# Antibody Fv design against a DUF3606 domain-containing protein

Target, a DUF3606 domain-containing protein from Rhodobacterales: MTWDQIARQPDPALPQLRRRFPRIDRDMIVEVGADKEAAIDKIAERHDLTKREADRELDDLLFAMRLRRVAHESRKAMAD

Starting Fv and initial reference, numbered sequentially along each chain: VH: QVQLVESGPALVKPTQTLTLTCSFSGFSEDPDDPNDSWIRQPPGKALEWLALIFFDDFKFYSSSLKTRLTISKDTSKSQVVLTMTNMDPVDTATYYCARGDEGRLMPGSRFELWGRGTLVTVSS VL: QPVLTQPPSASGTPGQRVTISCSGSSSNKDIDDFSWYQQVPGTAPKLLIYGKDYRASGVPDRFSGSKSATSASLAISGLQSEDEADYYCAAFVLNGKLILVFGGGTKLTVL

Predicted structure:
């Protein structure tokens, strides 16, 4: 999952995003749009993190989402 | 202090099924989003990844070994279990469990925690 | 099966900078999330570097990493005798399936 993909369809990702970053909301995602650097800045500000800490935490979460997406796609292909 | 401990050591015969358990202890609080892997290392050789289980029960297996492997969790016992069928002498190795934590606002890592390893010997 | 290629050995003297390469054979879309592990003989591996270039907890800043789409590099500056170990890169390969792959390892000797 890339940030750009989340920005286009935030609702499916919002629960997992809020588990990691409780102070994110849909309005913030709409405001920053596909601008990942702006998203990192907002996350850092709202969670009292440095930019590097927020970058790391978002990178880890996006990676975990990419892994799960591969698993879902693999399961769907087997069902067809 | 956090510890991961593999069961064993084990001596198995060819064709038998290996079951390994990784036990977790010493956590001051439960990790939110743990992921756990099994990795093996034949004597004098490279690390080889076997399987991964995510906190939400997604499972991934080495493509060459997937028909022989099952990974699962037993959360009531704080354990992760690997089963490997049809063991062969080439499967003799040290087997490690390892854990990452992807759910926290803190310095994190892919596989920051490793067990000591357990020797599995397969001989006829 | 995807392969991560490392030099089998590397060496340096105390105080020097050494680099260890890790090269993948897959397309840019297939390789994701390089990481580096140190293994002192007789011990379990220890995570050094993960993600973009992040150091694991307790890892000195003389260890650093860099990566491109298909390769990664571990750099050790100010080389010390305790750095003598085996070093492994790892990466995920996301090609319709998920596979974690380790490189063949590099034996670092401190002269």

All structures and binding outcomes here were predicted by computation, and none is an experimental finding.

## 1. Light-chain Phe92→Pro

Phe92→Pro replaced a CDR-L3 ring that lay against target Phe63 and Leu67. The predicted effect on binding was a loss. No reliable complex emerged, but proline probably could not cover this hydrophobic patch and may have distorted the loop.

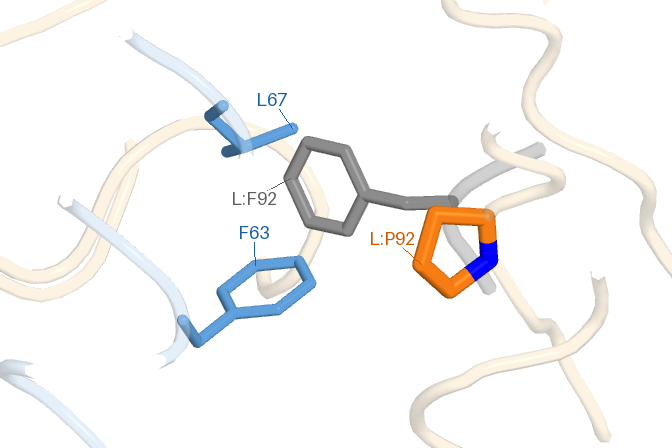
Light-chain Phe92→Pro beside target Phe63 and Leu67, with the old side chain gray, the new one orange and target residues blue. Throughout, dashed lines are the polar contacts of just the one model drawn; the discussion ignores those that don't recur across predictions.

## 2. Light-chain Asp32→Pro

Asp32→Pro altered a CDR-L1 residue that touched target Phe63 and formed a salt bridge with target Arg66. The variant was predicted to be less able to bind. Proline still contacted both residues, while light-chain Tyr54 moved its hydrogen bond from target Asp55 to Asp59. The missing salt bridge was the likeliest cost.

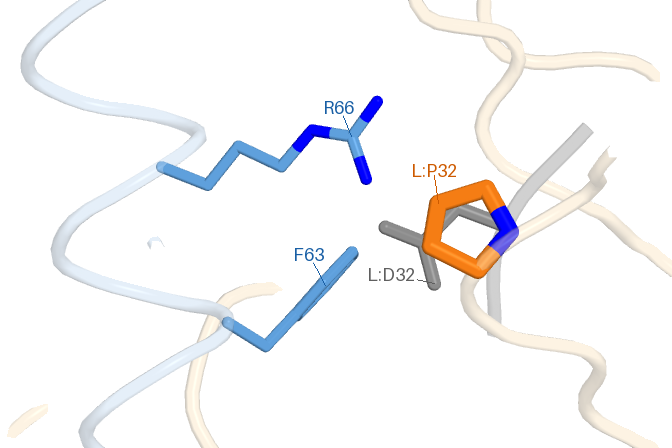
Light-chain Asp32→Pro with target Phe63 and Arg66.

## 3. Light-chain Tyr54→Glu

Tyr54→Glu changed a CDR-L2 residue that rested on target Arg52 and Arg56 and hydrogen-bonded to target Asp55. The computed effect was a large reduction in binding. The pose was uncertain. Glutamate might suit the arginines, but it offered no flat face and risked repulsion from target Asp55 and Asp59.

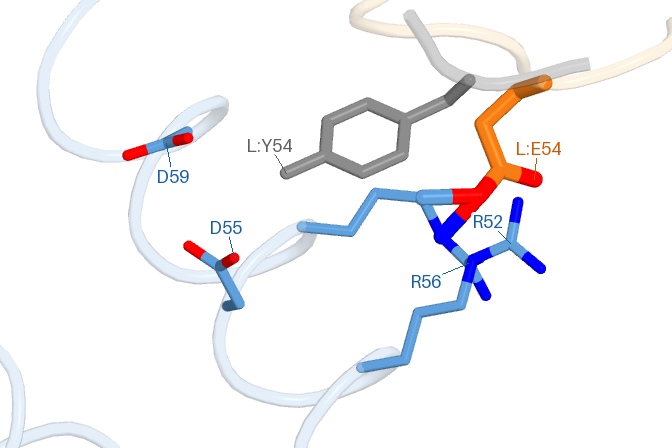
Light-chain Tyr54→Glu with target Arg52, Asp55, Arg56 and Asp59.

## 4. Heavy-chain Phe58→Val and light-chain Tyr54→Met

Phe58→Val removed a CDR-H2 ring from target Ala71 and Arg75, while Tyr54→Met replaced the ring contacting target Arg52, Asp55 and Arg56. Against the reference, the pair likely lost on predicted binding. Valine reached only Ala71 and methionine only Arg56. A new salt bridge from light-chain Asp53 to target Arg56 apparently did not offset the reduced packing, though neither edit could be blamed individually.

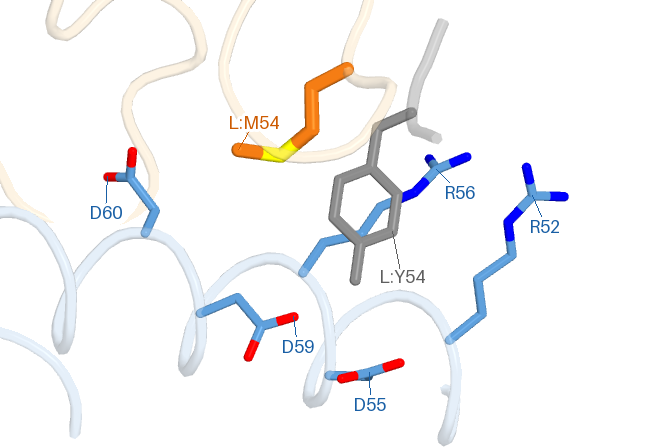
Light-chain Tyr54→Met with target Arg52, Asp55, Arg56, Asp59 and Asp60.

## 5. Heavy-chain Asp32→Val and Arg110→Trp

Asp32→Val in CDR-H1 and Arg110→Trp in CDR-H3 changed residues that only grazed target Arg19 and Phe63, respectively. The model expected greatly diminished binding. It could not place the variant with confidence, and the faint original contacts did not explain so large a drop.

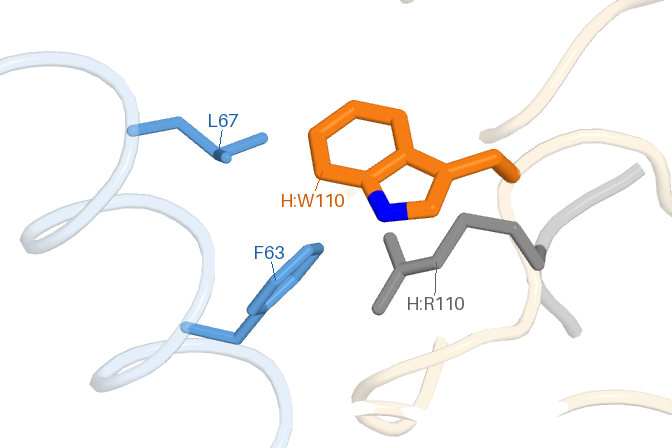
Heavy-chain Arg110→Trp, overlaid on the reference pose, with target Phe63 and Leu67.

## 6. Light-chain Asp32→Arg

Asp32→Arg reversed the charge of the residue that touched target Phe63 and paired with target Arg66. The binding prediction was a large loss. No dependable pose resulted. Repulsion from Arg66 would explain why arginine fared worse than uncharged proline.

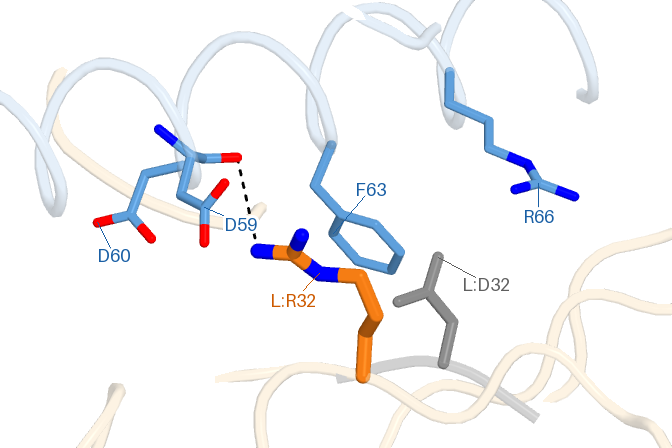
Light-chain Asp32→Arg with target Asp59, Asp60, Phe63 and Arg66.

## 7. Heavy-chain Asp56→Trp and light-chain Tyr54→Asp

Asp56→Trp replaced the CDR-H2 salt-bridge partner of target Arg68, and Tyr54→Asp replaced the ring beside target Arg52, Asp55 and Arg56. The variant was modelled as far less able to bind. Its geometry was unresolved and the edits were inseparable, although the result echoed that of glutamate at light-chain position 54.

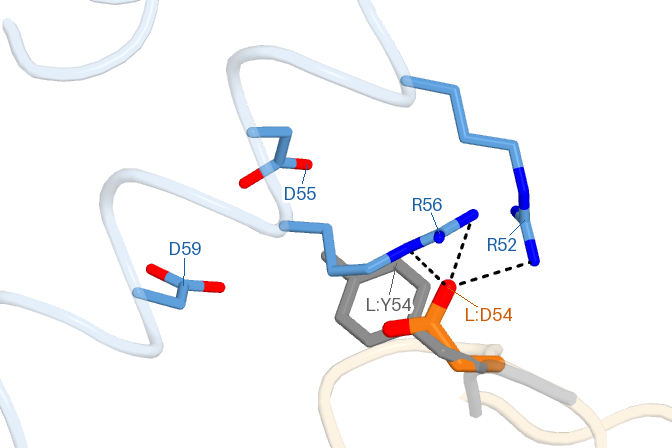
Light-chain Tyr54→Asp with target Arg52, Asp55, Arg56 and Asp59.

## 8. Heavy-chain Phe60→Pro

Phe60→Pro changed a CDR-H2 residue lying against target Ala71. The predicted effect, judged against the reference, was a reduction in binding. Proline made no persistent target contact, suggesting that a longer side chain was needed to reach the small alanine. Backbone strain may also have contributed.

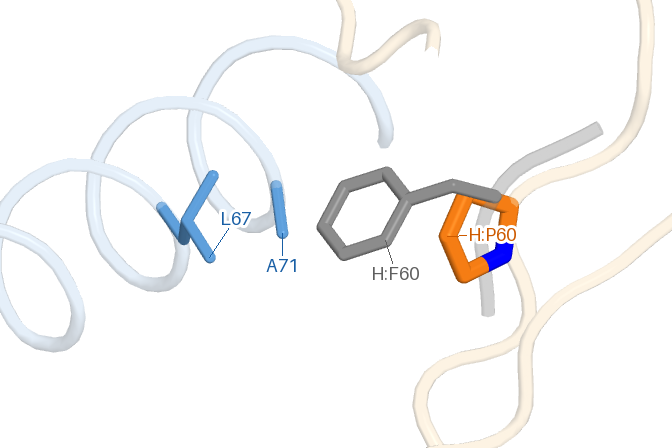
Heavy-chain Phe60→Pro with target Leu67 and Ala71.

## 9. Light-chain Tyr50→Met

Tyr50→Met altered a framework residue that packed against target Arg56. In the prediction, it lost heavily to the reference on binding. The complex was poorly defined. An aromatic face can stack against arginine, which flexible methionine probably could not reproduce.

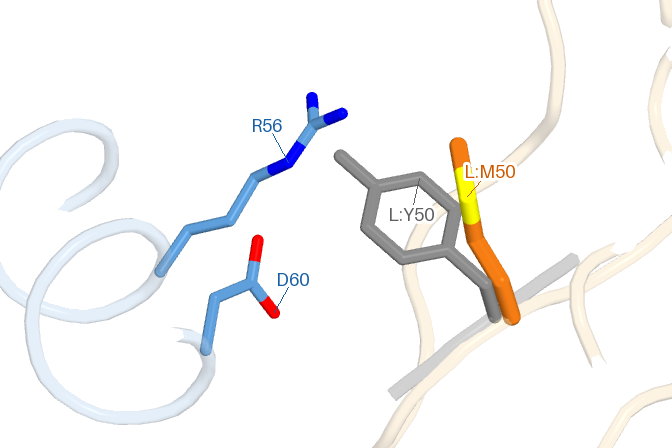
Light-chain Tyr50→Met with target Arg56 and Asp60.

## 10. Light-chain Tyr50→Lys

Tyr50→Lys put a positive charge in place of the same ring beside target Arg56. The model expected diminished binding. No trustworthy pose was obtained. Since neutral methionine had fared even worse, losing the ring was a better explanation than charge repulsion.

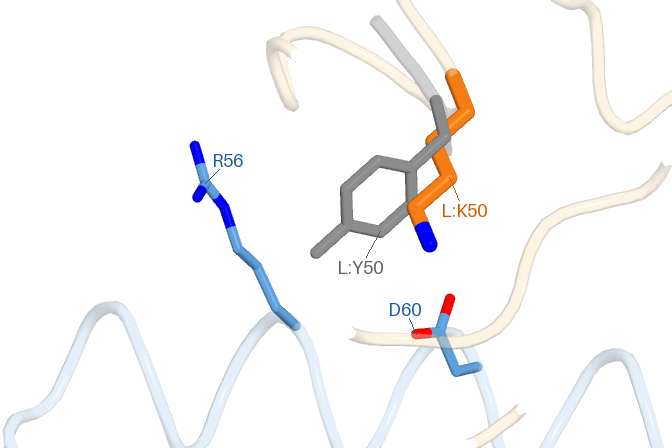
Light-chain Tyr50→Lys with target Arg56 and Asp60.

## 11. Light-chain Tyr54→Phe

Tyr54→Phe removed the hydroxyl from the ring that touched target Arg52 and Arg56 and hydrogen-bonded to target Asp55. The binding prediction was a gain, and this candidate became the reference. Phenylalanine packed against target Arg52, Asp55, Arg56 and Asp59. The aromatic surface therefore seemed to matter more than the hydrogen bond, whose removal may have let the ring settle more closely.

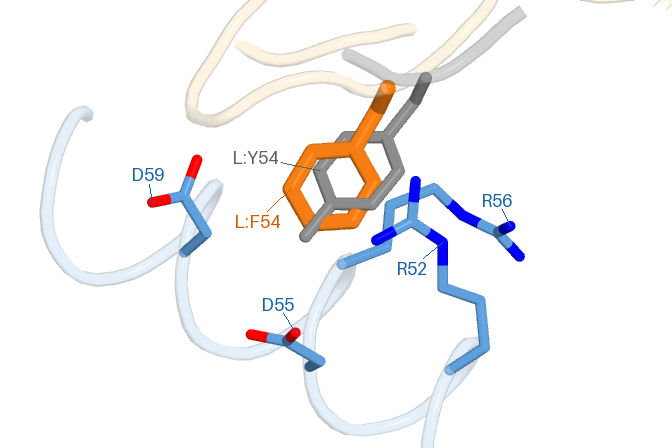
Light-chain Tyr54→Phe with target Arg52, Asp55, Arg56 and Asp59.

## 12. Heavy-chain Asp56→Asn and light-chain Phe54→Arg

Asp56→Asn neutralized a residue with no stable target contact in the current reference. Phe54→Arg replaced the ring spanning target Arg52, Asp55, Arg56 and Asp59. The variant was predicted to be much less able to bind. It had no reliable pose. Exchanging a ring for a positive charge between two arginines was a plausible cause, but that edit was not isolated.

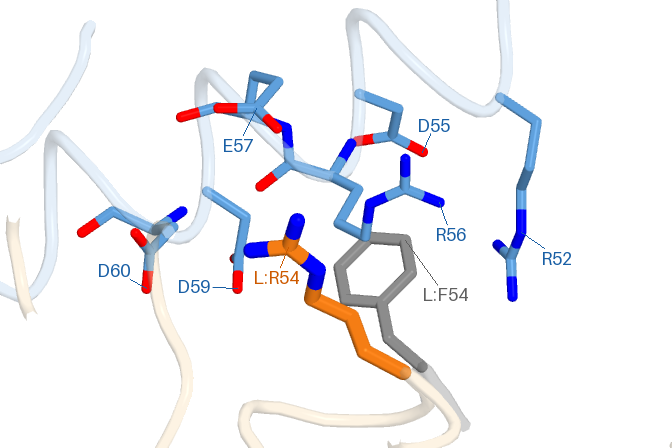
Light-chain Phe54→Arg, overlaid on the reference pose, with target Arg52, Asp55, Arg56, Glu57, Asp59 and Asp60.

## 13. Heavy-chain Arg110→Phe

Arg110→Phe changed a residue that, in this reference, formed salt bridges with target Asp59 and Asp60 and leaned on target Phe63. The computed effect was a reduction in binding. Phenylalanine contacted target Phe63 and Leu67, but the added hydrophobic packing apparently could not replace the charge pairing.

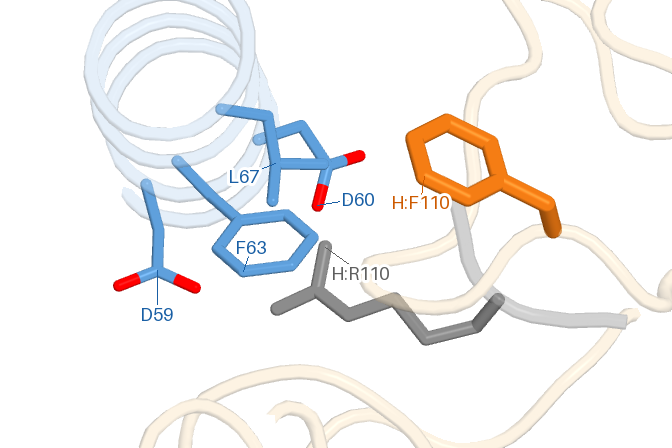
Heavy-chain Arg110→Phe with target Asp59, Asp60, Phe63 and Leu67.

## 14. Light-chain Tyr50→Met

Tyr50→Met again replaced the ring on target Arg56, now alongside light-chain Phe54. Against the reference, it likely lost on predicted binding. Methionine only brushed Arg56, supporting the inferred need for a ring. Elsewhere, heavy-chain Glu102 lost contact with target Arg20, Ala64 and Arg68, and light-chain Lys52 approached the like-charged target Arg52.

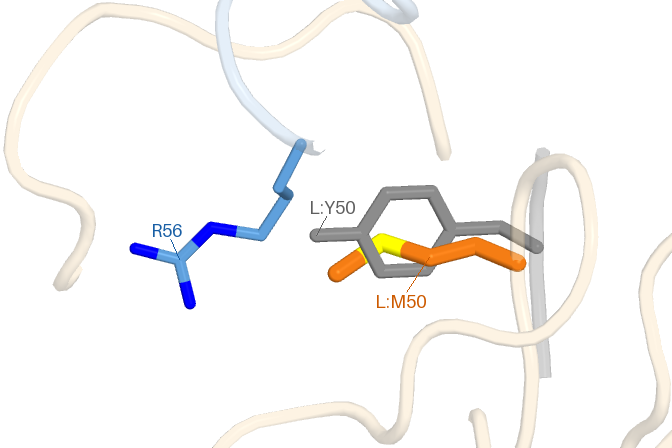
Light-chain Tyr50→Met with target Arg56.

## 15. Heavy-chain Phe55→Tyr

Phe55→Tyr added a hydroxyl to a CDR-H2 ring resting on target Arg68. The model expected essentially unaltered binding, and the reference was kept. Tyrosine hydrogen-bonded to Arg68, heavy-chain Phe54 reached target Ala71, and heavy-chain Arg104 paired with target Glu57. These contacts brought no clear benefit, perhaps because exposed polar interactions compete with water.

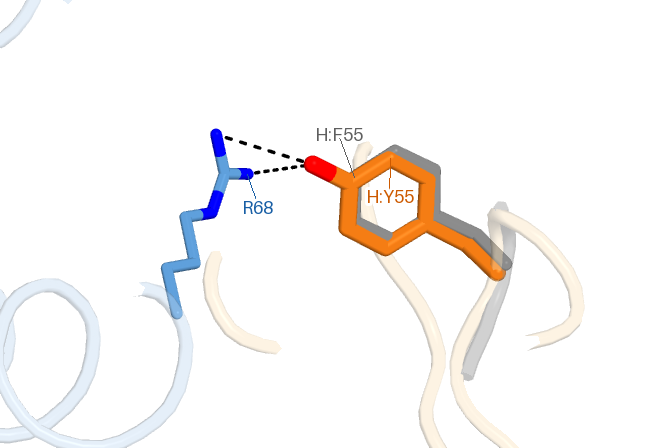
Heavy-chain Phe55→Tyr with target Arg68.

## 16. Heavy-chain Asp56→Glu

Asp56→Glu lengthened an acidic side chain that lacked a stable target contact. The binding prediction was a gain, making this candidate the reference. Glutamate had no lasting contact either. Heavy-chain Phe58 gained packing against target His72, while heavy-chain Asp33 lost its salt bridge to target Arg19. The contacts did not clearly explain the gain.

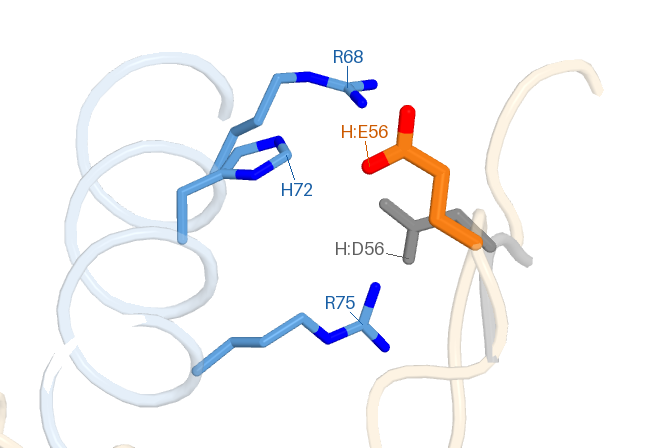
Heavy-chain Asp56→Glu with target Arg68, His72 and Arg75.

## 17. Heavy-chain Glu102→Leu and light-chain Leu98→Val

Glu102→Leu changed a CDR-H3 residue that by then had no consistent target contact, and Leu98→Val shortened a CDR-L3 residue touching target Leu67. The variant was predicted to be better able to bind, and both edits entered the reference. Leucine packed against target Ala64, valine touched target Leu67 and Val70, and heavy-chain Glu56 formed a salt bridge with target Arg68. Better coverage of the hydrophobic helix face probably helped, though neither edit was tested alone.

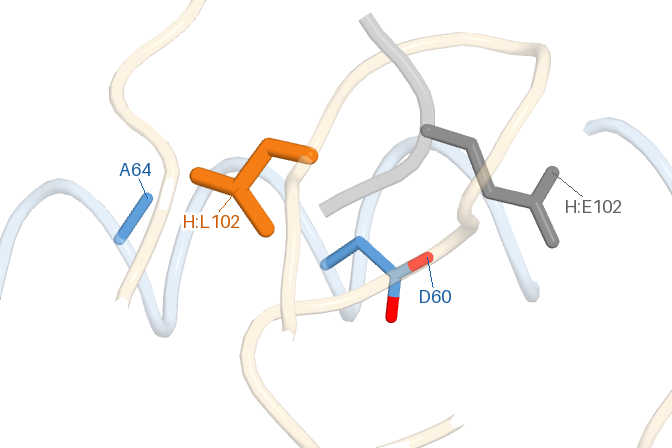
Heavy-chain Glu102→Leu with target Asp60 and Ala64, the earlier binder overlaid on the new pose.

## 18. Light-chain Asp53→Trp

Asp53→Trp replaced a CDR-L2 residue that held target Arg52 through a salt bridge and a backbone hydrogen bond. The predicted effect was a reduction in binding. Tryptophan scarcely reached Arg52, which lost contact with light-chain Phe54 and came near the like-charged light-chain Arg55. Light-chain Asp32 also stopped packing against target Phe63. The aspartate had probably anchored this edge of the interface.

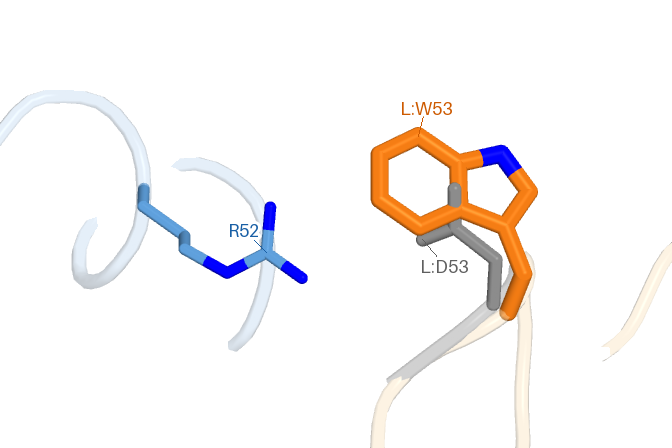
Light-chain Asp53→Trp with target Arg52.

## Final design and target preferences

Candidate 17 was the best design, carrying heavy-chain Asp56→Glu and Glu102→Leu with light-chain Tyr54→Phe and Leu98→Val. Its interface was modelled with confidence, and its predicted binding was far better than that of the starting Fv.

Final sequence: VH: QVQLVESGPALVKPTQTLTLTCSFSGFSEDPDDPNDSWIRQPPGKALEWLALIFFEDFKFYSSSLKTRLTISKDTSKSQVVLTMTNMDPVDTATYYCARGDLGRLMPGSRFELWGRGTLVTVSS VL: QPVLTQPPSASGTPGQRVTISCSGSSSNKDIDDFSWYQQVPGTAPKLLIYGKDFRASGVPDRFSGSKSATSASLAISGLQSEDEADYYCAAFVLNGKVILVFGGGTKLTVL

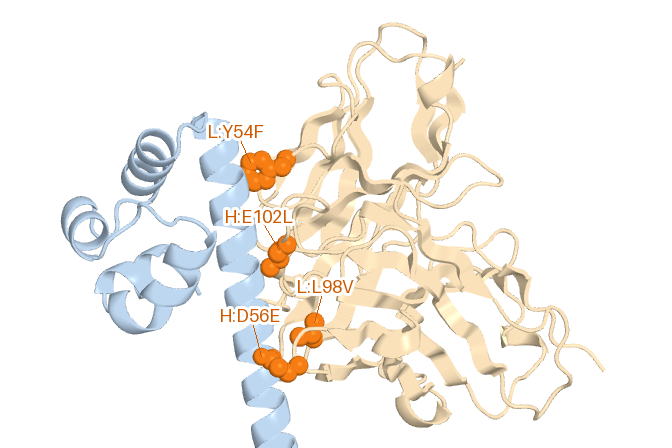
The final complex, with the target pale blue, the binder pale orange and side chains differing from the start as orange spheres.

The predictions favored nonpolar coverage of the helical face formed by target Phe63, Ala64, Leu67, Val70 and Ala71. Light-chain Phe92 and Val98 and heavy-chain Phe58, Phe60 and Leu102 helped supply it. Around target Arg56, they favored aromatic rings at light-chain positions 50 and 54, with phenylalanine preferred at 54.

The surrounding charges called for complementary partners: light-chain Asp53 for target Arg52, light-chain Asp32 for target Arg66, and heavy-chain Arg110 for target Asp59 and Asp60. Glutamate was preferred to aspartate at heavy-chain position 56, where it eventually paired with target Arg68.

The predictions argued against proline at the contact positions tested, a positive charge facing target Arg66, and trading these salt bridges for aromatic bulk. They also disfavored charged or flexible replacements for the rings on target Arg56.